# Editing a minibinder against a phage XkdN-like protein

The target is a phage XkdN-like protein from Bacillota, and the binder is a helical minibinder of 66 residues.

Target sequence: MSQVYGPLTLPSGKVIKFRNPTGLDRMNVTQMVPMDQDNVVTGSLLINLYVQAKVVTEVDGKVPDPNYKNLFNEWNDMDVQYYQAVHSEMFGMTEAKMADAKEKAAFLLGNSTSTDGFSSQSLASAPSTDGSASTAI

Starting binder sequence: MTFSEMEKAGFSEAEFQYIIDLSRSALRIKLRMARAAGDEPAAERIERFIRSLPPRFREQFEELLQ

Predicted complex (target, then binder):
Amino acid sequence: MSQVYGPLTLPSGKVIKFRNPTGLDRMNVTQMVPMDQDNVVTGSLLINLYVQAKVVTEVDGKVPDPNYKNLFNEWNDMDVQYYQAVHSEMFGMTEAKMADAKEKAAFLLGNSTSTDGFSSQSLASAPSTDGSASTAI
Amino acid sequence: MTFSEMEKAGFSEAEFQYIIDLSRSALRIKLRMARAAGDEPAAERIERFIRSLPPRFREQFEELLQ
């Protein structure tokens, strides 16, 4: 069962509803977005955008086209940015959630799990924290 | 846009690392699914892409080659 959120009124007055994103949503979107030398950066950003589009269930009271890749094509840019901000606040990895995940990972590694092959300090993907701490946020 | 081009574009270090992390997560999914489907050409394409990266970027993706 999927929880539906909304109505959300966007800056232009457009009104939307959307559901919870799932890991399957992200996996399906990721599989279809090409990533190679020329589009690795844009592809990574498109995956987030397409997940955000995929979960929209209503636009102005109507069910949107199932081809979610086209959803934002005619939205004004501020509506897209505003929706992305709301989506990220609701479903994104906030700093508090990231800090909690880091603590949980450290606890699990301390309990001698079989994951040691990729748990070296160089593998800790988030906090590379080389000497450039001044560049974060 | 390539990682090198993004690096030149003046993004903050945090923004740049965020894109790297997204890319690694996405490539992990793609590689896993290609192997599950038995699609070795797709898996090799992804591995070749990773190996073609400049060393400073490639090191952040090397776990995927194993």

The site on the target centres on two helical stretches and the loop between them. The first stretch presents Arg26, Met27, Thr30 and Gln31. The loop, Val33 to Asn39, places hydrophobic Met35 beside polar Asp36, Gln37 and Asp38. The second stretch mixes nonpolar Val40, Val41, Leu45 and Ile47 with polar Thr42, Ser44 and Asn48.

All structures and outcomes here come from computational predictions of the interface, not from measurements. Each candidate is made from, and compared with, the best binder so far, called the template. Edits always refer to the binder.

## 1. Ile19Val and Lys30Glu

For the Ile19Val and Lys30Glu variant, the predicted strength of binding shrinks. In the template, Ile19 rests on target Val41 and Leu45, while binder Lys30 hydrogen-bonds to the backbone of target Thr30 and Val33 and lies against Met35. Glutamate cannot donate those bonds, a plausible cause, but the candidate cannot be placed reliably on the target. Neither edit is kept.

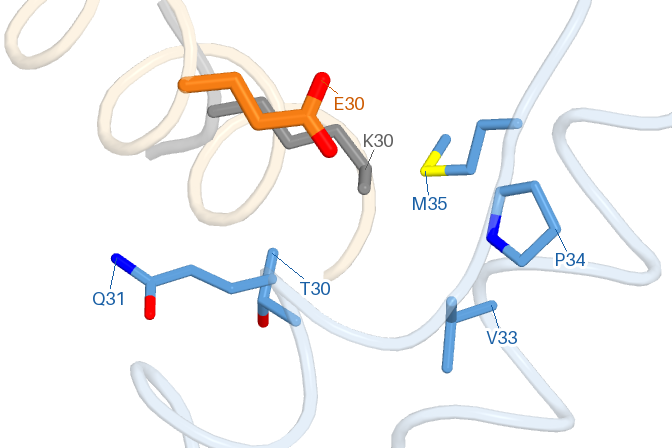
Lys30Glu, with the old side chain gray, the new one orange, and target residues including Thr30, Val33 and Met35 blue. Only one of the repeated predictions is pictured each time, with dashes for its possible hydrogen bonds; the text follows the consensus of the predictions, so the two can differ.

## 2. Thr2Asn, Phe11Trp and Ile19Val

Given Thr2Asn, Phe11Trp and Ile19Val, predicted binding rises. Binder Val19 keeps target Val41 but gives up Leu45, which the binder's larger Trp11 now grazes. Binder Asn2 makes only light contacts, and its neighbour Met1 gains a backbone hydrogen bond with target Val40. No single edit can take the credit, though valine's presence here points to Lys30Glu as the earlier liability. This candidate becomes the template.

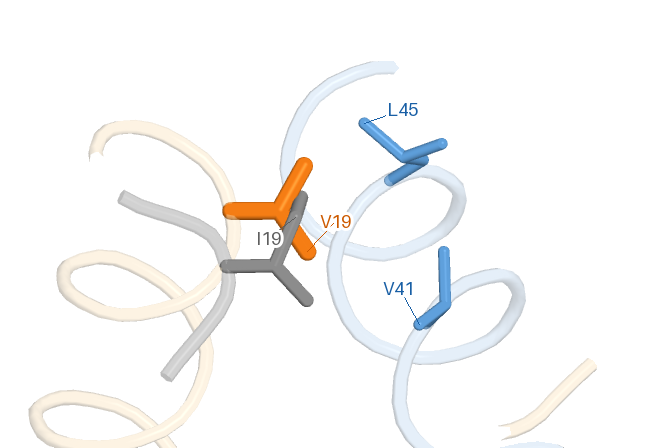
Ile19Val beside target Val41 and Leu45.

## 3. Ala26Gln and Glu63Leu

With Ala26Gln and Glu63Leu, interaction with the target is predicted to be disfavoured. Binder Ala26 sits against target Met35. Glutamine keeps that contact, reaches target Ile47 and hydrogen-bonds to Thr30, while binder position 63 stays off the interface. The added contacts do not explain the loss, though partly burying a polar amide may cost more than it returns. The template stands.

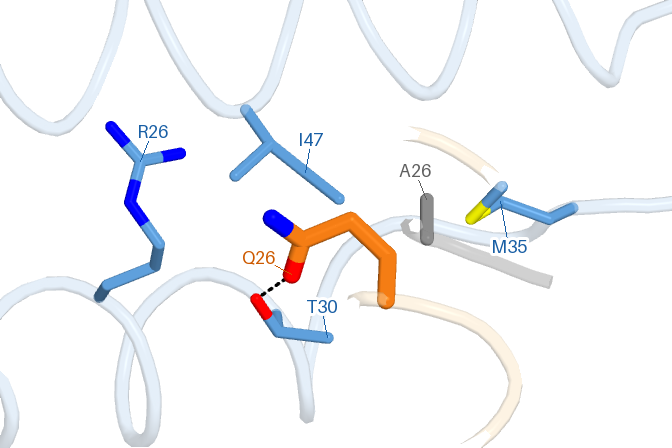
Ala26Gln among target Thr30, Met35 and Ile47.

## 4. Ser23Ala

For Ser23Ala, computed binding is essentially unaltered. Removing the hydroxyl ends a hydrogen bond to target Ser44, leaving alanine in faint contact with target Met35, Val40 and Ser44. The bond apparently contributes little, perhaps because water serves as an equally good partner. The template keeps serine.

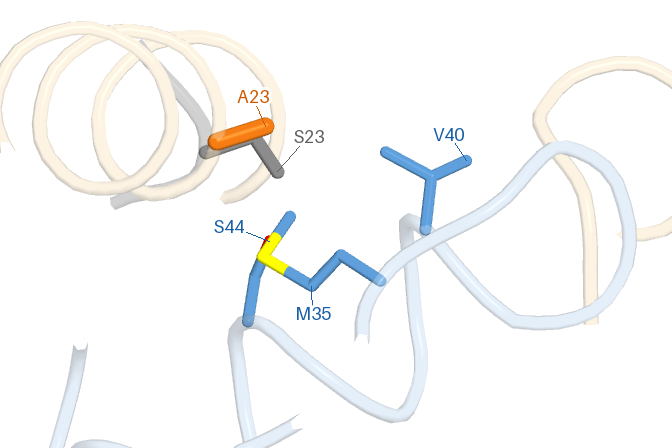
Ser23Ala near target Met35, Val40 and Ser44.

## 5. Tyr18His

After Tyr18His, the binder is expected to hold the target about as tightly as the template does. Tyrosine hydrogen-bonds to target Asn48, which the shorter histidine only brushes. This polar link also seems dispensable, but the edit offers no advantage and is set aside.

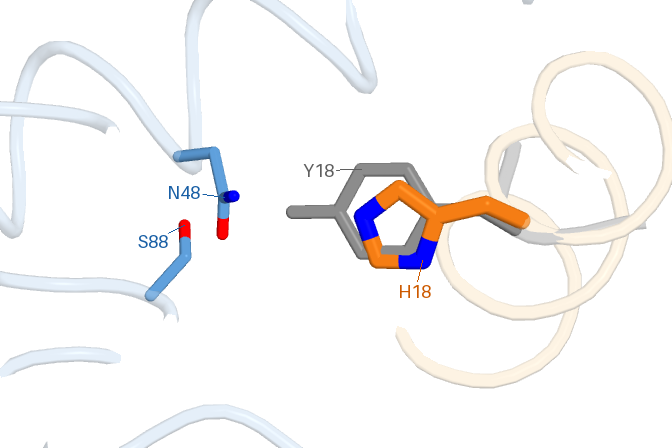
Tyr18His with target Asn48 and Ser88.

## 6. Asp21Ser, Leu22Tyr and Glu63Asp

For the variant with Asp21Ser, Leu22Tyr and Glu63Asp, modelled binding weakens. Of the three binder positions, only 22 consistently meets the target. Leucine lies against target Asn48, and tyrosine extends to Arg26 as well. The bulky ring may fit less comfortably, although the other edits could act indirectly. None is carried forward.

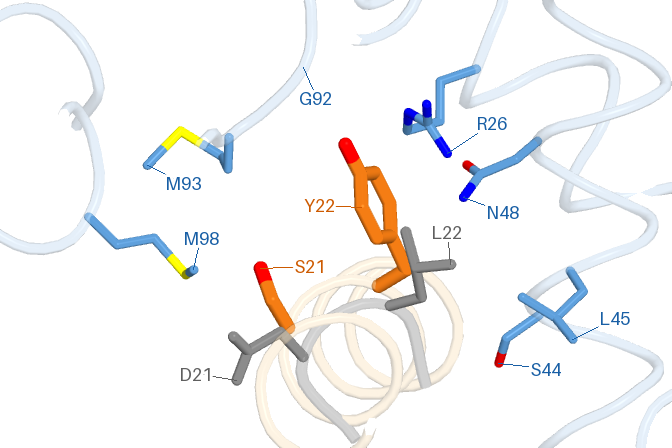
Leu22Tyr and Asp21Ser, with target residues including Arg26, Ser44 and Asn48.

## 7. Ser25Arg

Binding to the target, given Ser25Arg, is predicted to rise. Serine has no lasting target contact, whereas arginine reaches target Arg26 and lies against it. Elsewhere, binder Phe49 regains contact with target Asp36. Two nearby positive charges would normally repel, but arginines can stack their flat ends and long stems, and such packing may outweigh the repulsion. Arg25 joins the template.

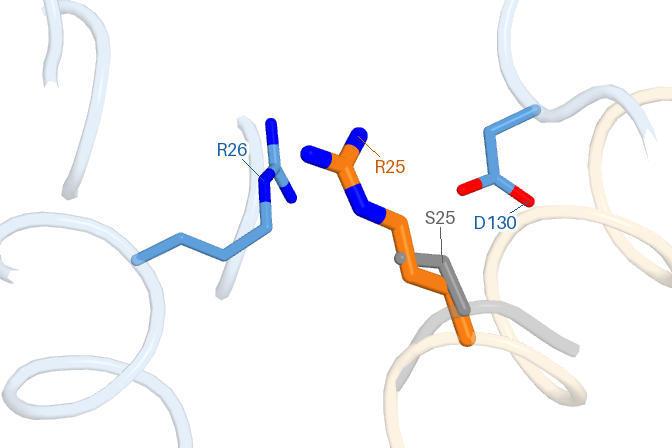
Ser25Arg with target Arg26 and Asp130.

## 8. Met33Leu

Under Met33Leu, the modelled interaction is largely unaffected. Methionine leans on target Gln31, and leucine meets both Gln31 and Met27. Either medium-sized hydrophobic side chain seems adequate at this end of the binder's second helix. Methionine stays.

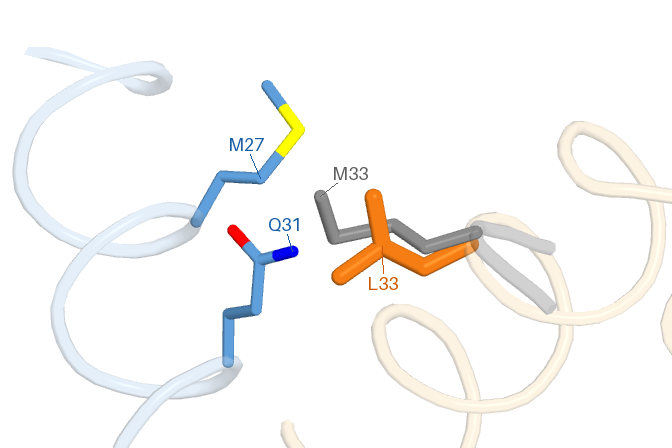
Met33Leu beside target Met27 and Gln31.

## 9. Ser4Glu and Phe49Leu

For Ser4Glu with Phe49Leu, the computation gives tighter binding. Binder position 4 has no regular target partner before or after. The binder's smaller Leu49 keeps target Asp36 and Gln37 but releases Val40. Meanwhile, binder Met1 gains packing and a backbone hydrogen bond with target Thr42, and binder Leu22 loses touch with target Ser44. Better seating of the N-terminus may explain the gain. Both edits enter the template.

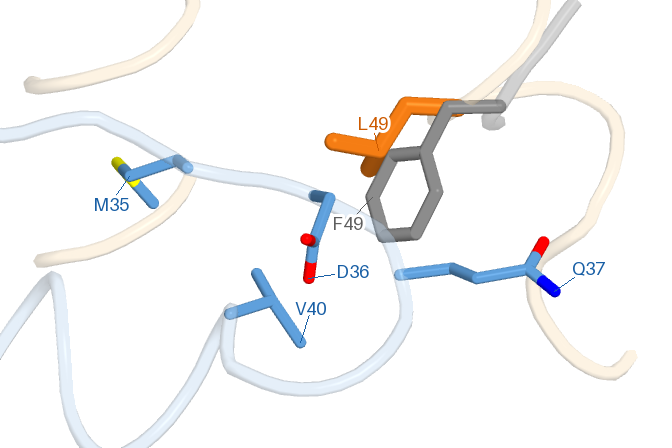
Phe49Leu with target Met35, Asp36, Gln37 and Val40.

## 10. Asn2Ile

After Asn2Ile, the binder is predicted to hold on more loosely than the template does. Asparagine skims target Gln37, Asp38, Val40 and Val41, whereas isoleucine presses on Asp38. Covering a carboxylate with hydrocarbon probably deprives it of water without supplying a polar partner. The template keeps Asn2.

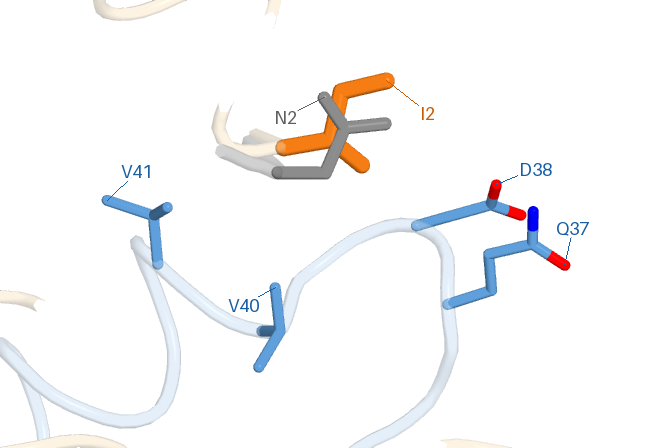
Asn2Ile near target Gln37, Asp38, Val40 and Val41.

## 11. Val19Leu and Leu22Val

For the Val19Leu and Leu22Val variant, predicted binding strength shrinks sharply. Binder Leu19 adds target Leu45 to the Val41 contact, while binder position 22 leaves target Asn48 for Ser44 and Leu45. The whole binder moves, making new contacts through its Asn2, Ala26 and Leu27 and losing Ser23's hydrogen bond to target Ser44. Both edits preserve hydrophobicity, so shape is the likelier problem. Both are dropped.

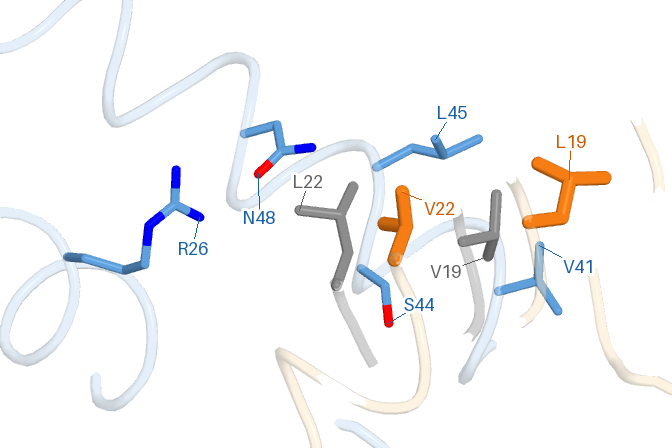
Leu22Val and Val19Leu with target Val41, Ser44, Leu45 and Asn48.

## 12. Phe3Asp, Ala26Val and Leu27Gln

Given Phe3Asp, Ala26Val and Leu27Gln, computed binding drops steeply. In the template, Phe3 covers target Val40 and Val41, and binder Ala26 and Leu27 meet target Met35. No dependable arrangement emerges for the candidate, so its contacts are unknown. Bringing charge, branching and polarity to these nonpolar patches plausibly disrupts both. The template is unchanged.

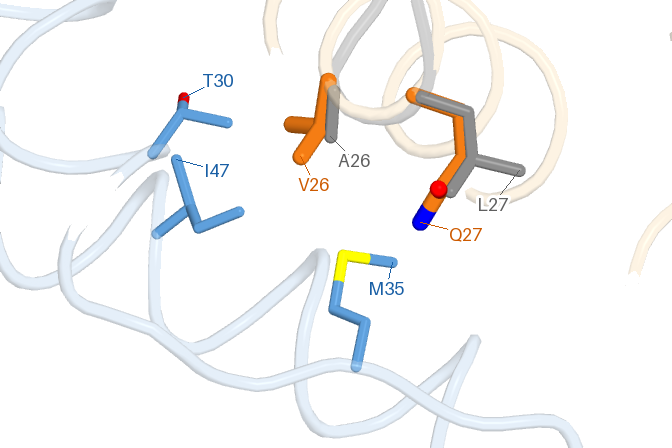
Ala26Val and Leu27Gln, overlaid on the template's pose, with target Thr30, Met35 and Ile47.

## 13. Phe3Leu and Glu15Ser

With Phe3Leu and Glu15Ser, the interaction is expected to be disfavoured. Binder Leu3 retains target Val41 but loses Val40, and binder Met1 no longer nestles against target Thr42. Binder position 15 stays clear of the target. The aromatic ring's breadth therefore seems useful for spanning both valines, though this edit is not tested alone. Neither edit is kept.

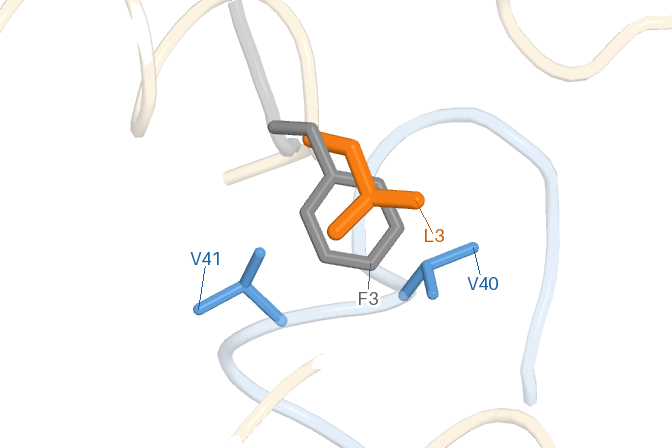
Phe3Leu beside target Val40 and Val41.

## 14. Trp11Phe, Arg25Ser and Leu49Phe

For Trp11Phe, Arg25Ser and Leu49Phe, computed binding is much weaker. These edits restore three starting residues. Binder position 11 loses its light touch on target Leu45, and position 25 loses target Arg26. Binder Phe49 recovers target Val40, but binder Met1 loses both links to target Thr42. Since binder Glu4 remains, this hints that Leu49 helps seat the N-terminus. The template keeps all three of its residues.

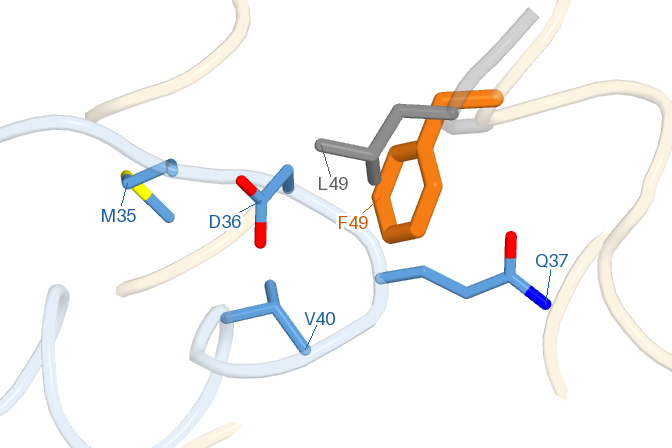
Leu49Phe with target Met35, Asp36, Gln37 and Val40.

## 15. Tyr18Asn

After Tyr18Asn, the modelled binder holds on about as tightly as the template. The short asparagine loses the hydrogen bond to target Asn48 and finds no stable substitute. Like the histidine result, this suggests that the bond matters little. Tyrosine stays.

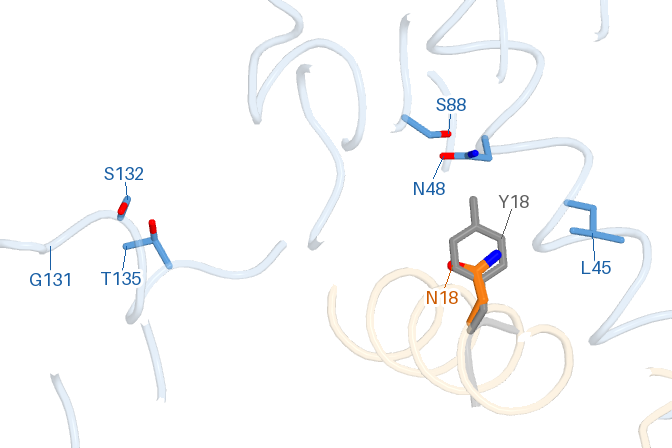
Tyr18Asn with target residues including Leu45, Asn48 and Ser88.

## 16. Ser52Gln

For the Ser52Gln variant, the predicted strength of binding persists. Serine both touches and hydrogen-bonds to target Gln37. With glutamine, a backbone hydrogen bond links the same pair, which may be enough to compensate. The template retains serine.

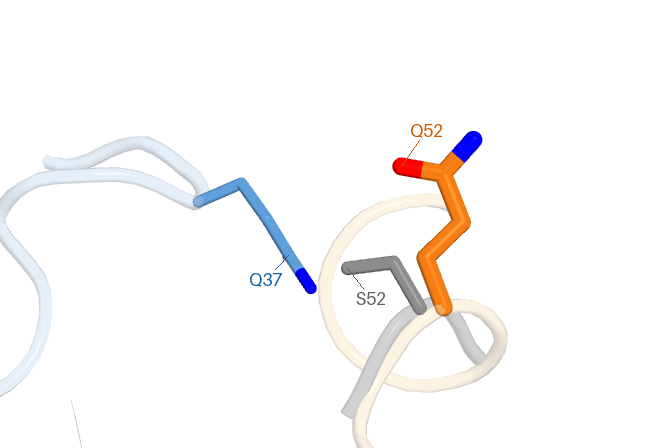
Ser52Gln beside target Gln37, with the template overlaid on the candidate's pose.

## 17. Asp21Glu, Ala26Arg and Leu27Met

Given Asp21Glu, Ala26Arg and Leu27Met, predicted binding drops. Binder Glu21 grazes target Met98, and binder Met27 preserves the contact with target Met35. The binder's new Arg26 hydrogen-bonds to target Ser44 and the backbone of Pro34, Asn39 and Val40, and also contacts Met35, Gly43 and Ile47. As with glutamine here, burying a large polar group may cost more than the contacts repay. The edits are discarded.

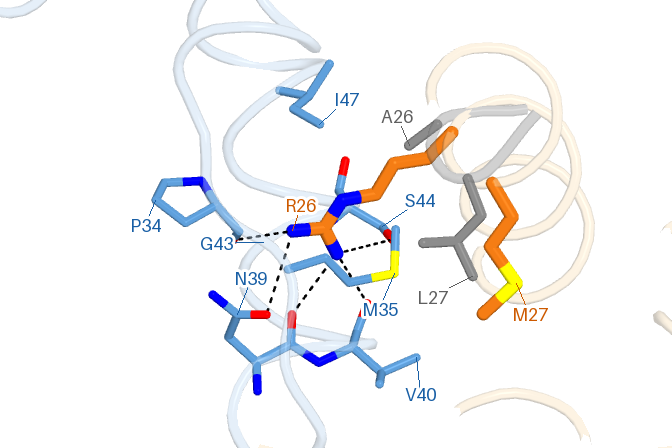
Ala26Arg and Leu27Met among target Pro34, Met35, Asn39, Val40 and Ser44.

## 18. Ala14Pro

Under Ala14Pro, the interaction is predicted to be essentially unaffected. Neither residue keeps contact with the target. Proline often disrupts helices, but this position lies near the start of the binder's second helix, where it is probably easier to accommodate. Alanine stays.

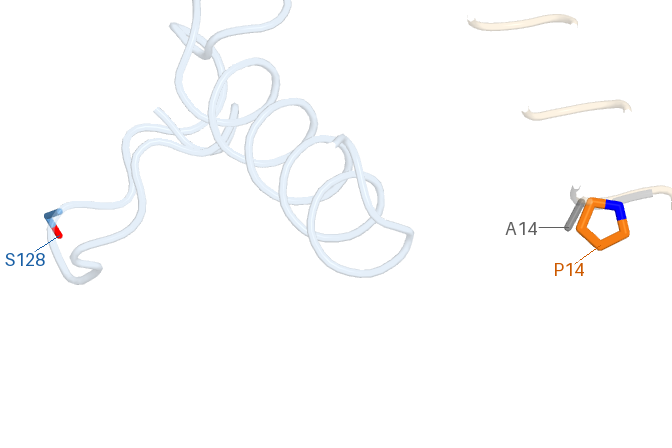
Ala14Pro with target Ser128.

## 19. Glu15Thr, Asp21Lys and Leu49Pro

For Glu15Thr, Asp21Lys and Leu49Pro, the computation gives far weaker binding. Binder Thr15 stays off the interface, and Lys21 only brushes target Met98. Binder Pro49 keeps target Gln37 but loses Asp36. The binder shifts: its Met1 loses packing with target Thr42, its Met33 leaves target Met27, and its Ser52 loses the bond to target Gln37. Proline distorting the third helix is a likely cause. The template stands.

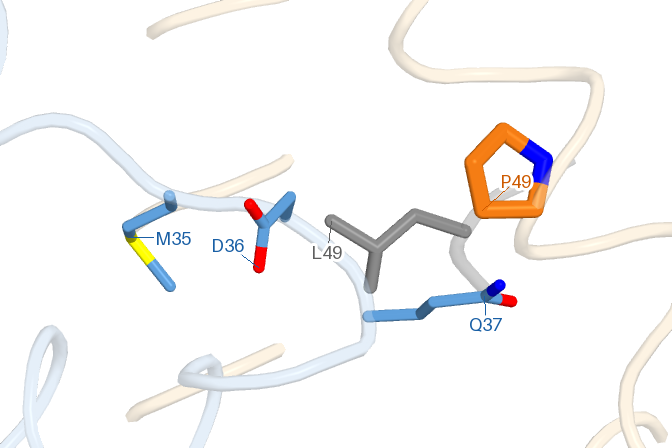
Leu49Pro near target Met35, Asp36 and Gln37.

## The final design and what the target wants

The best design is candidate 9, which carries Thr2Asn, Ser4Glu, Phe11Trp, Ile19Val, Ser25Arg and Phe49Leu. It is predicted to bind far better than the starting binder, and its interface is modelled with confidence.

Final binder sequence: MNFEEMEKAGWSEAEFQYVIDLSRRALRIKLRMARAAGDEPAAERIERLIRSLPPRFREQFEELLQ

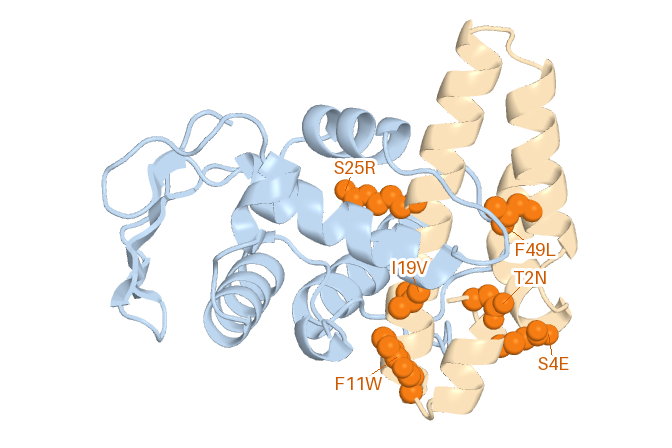
The final complex, with the target pale blue, the binder pale orange, and side chains that differ from the start as orange spheres.

The predictions favour a closely seated binder N-terminus, with Met1 hydrogen-bonded to target Asp38, Val40, Val41 and Thr42. Hydrophobic binder residues cover the target's valines: aromatic Phe3 spans both, while Met6 and Val19 meet target Val41.

Around target Met35, they favour the binder's small Ala26, nonpolar Leu27 and Lys30, a hydrogen-bond donor to the target backbone. They also favour binder Leu22 against target Asn48, the binder's long Arg25 against target Arg26, and binder Leu49 beside target Asp36 and Gln37. Binder positions 14, 18, 23, 33 and 52 tolerate the replacements tried.

The predictions argue against isoleucine in place of polar asparagine at binder position 2. Less certainly, because these edits come in groups, they argue against acidic residues at binder positions 3 and 30, larger side chains at 26, swapping the residues at 19 and 22, and proline at 49.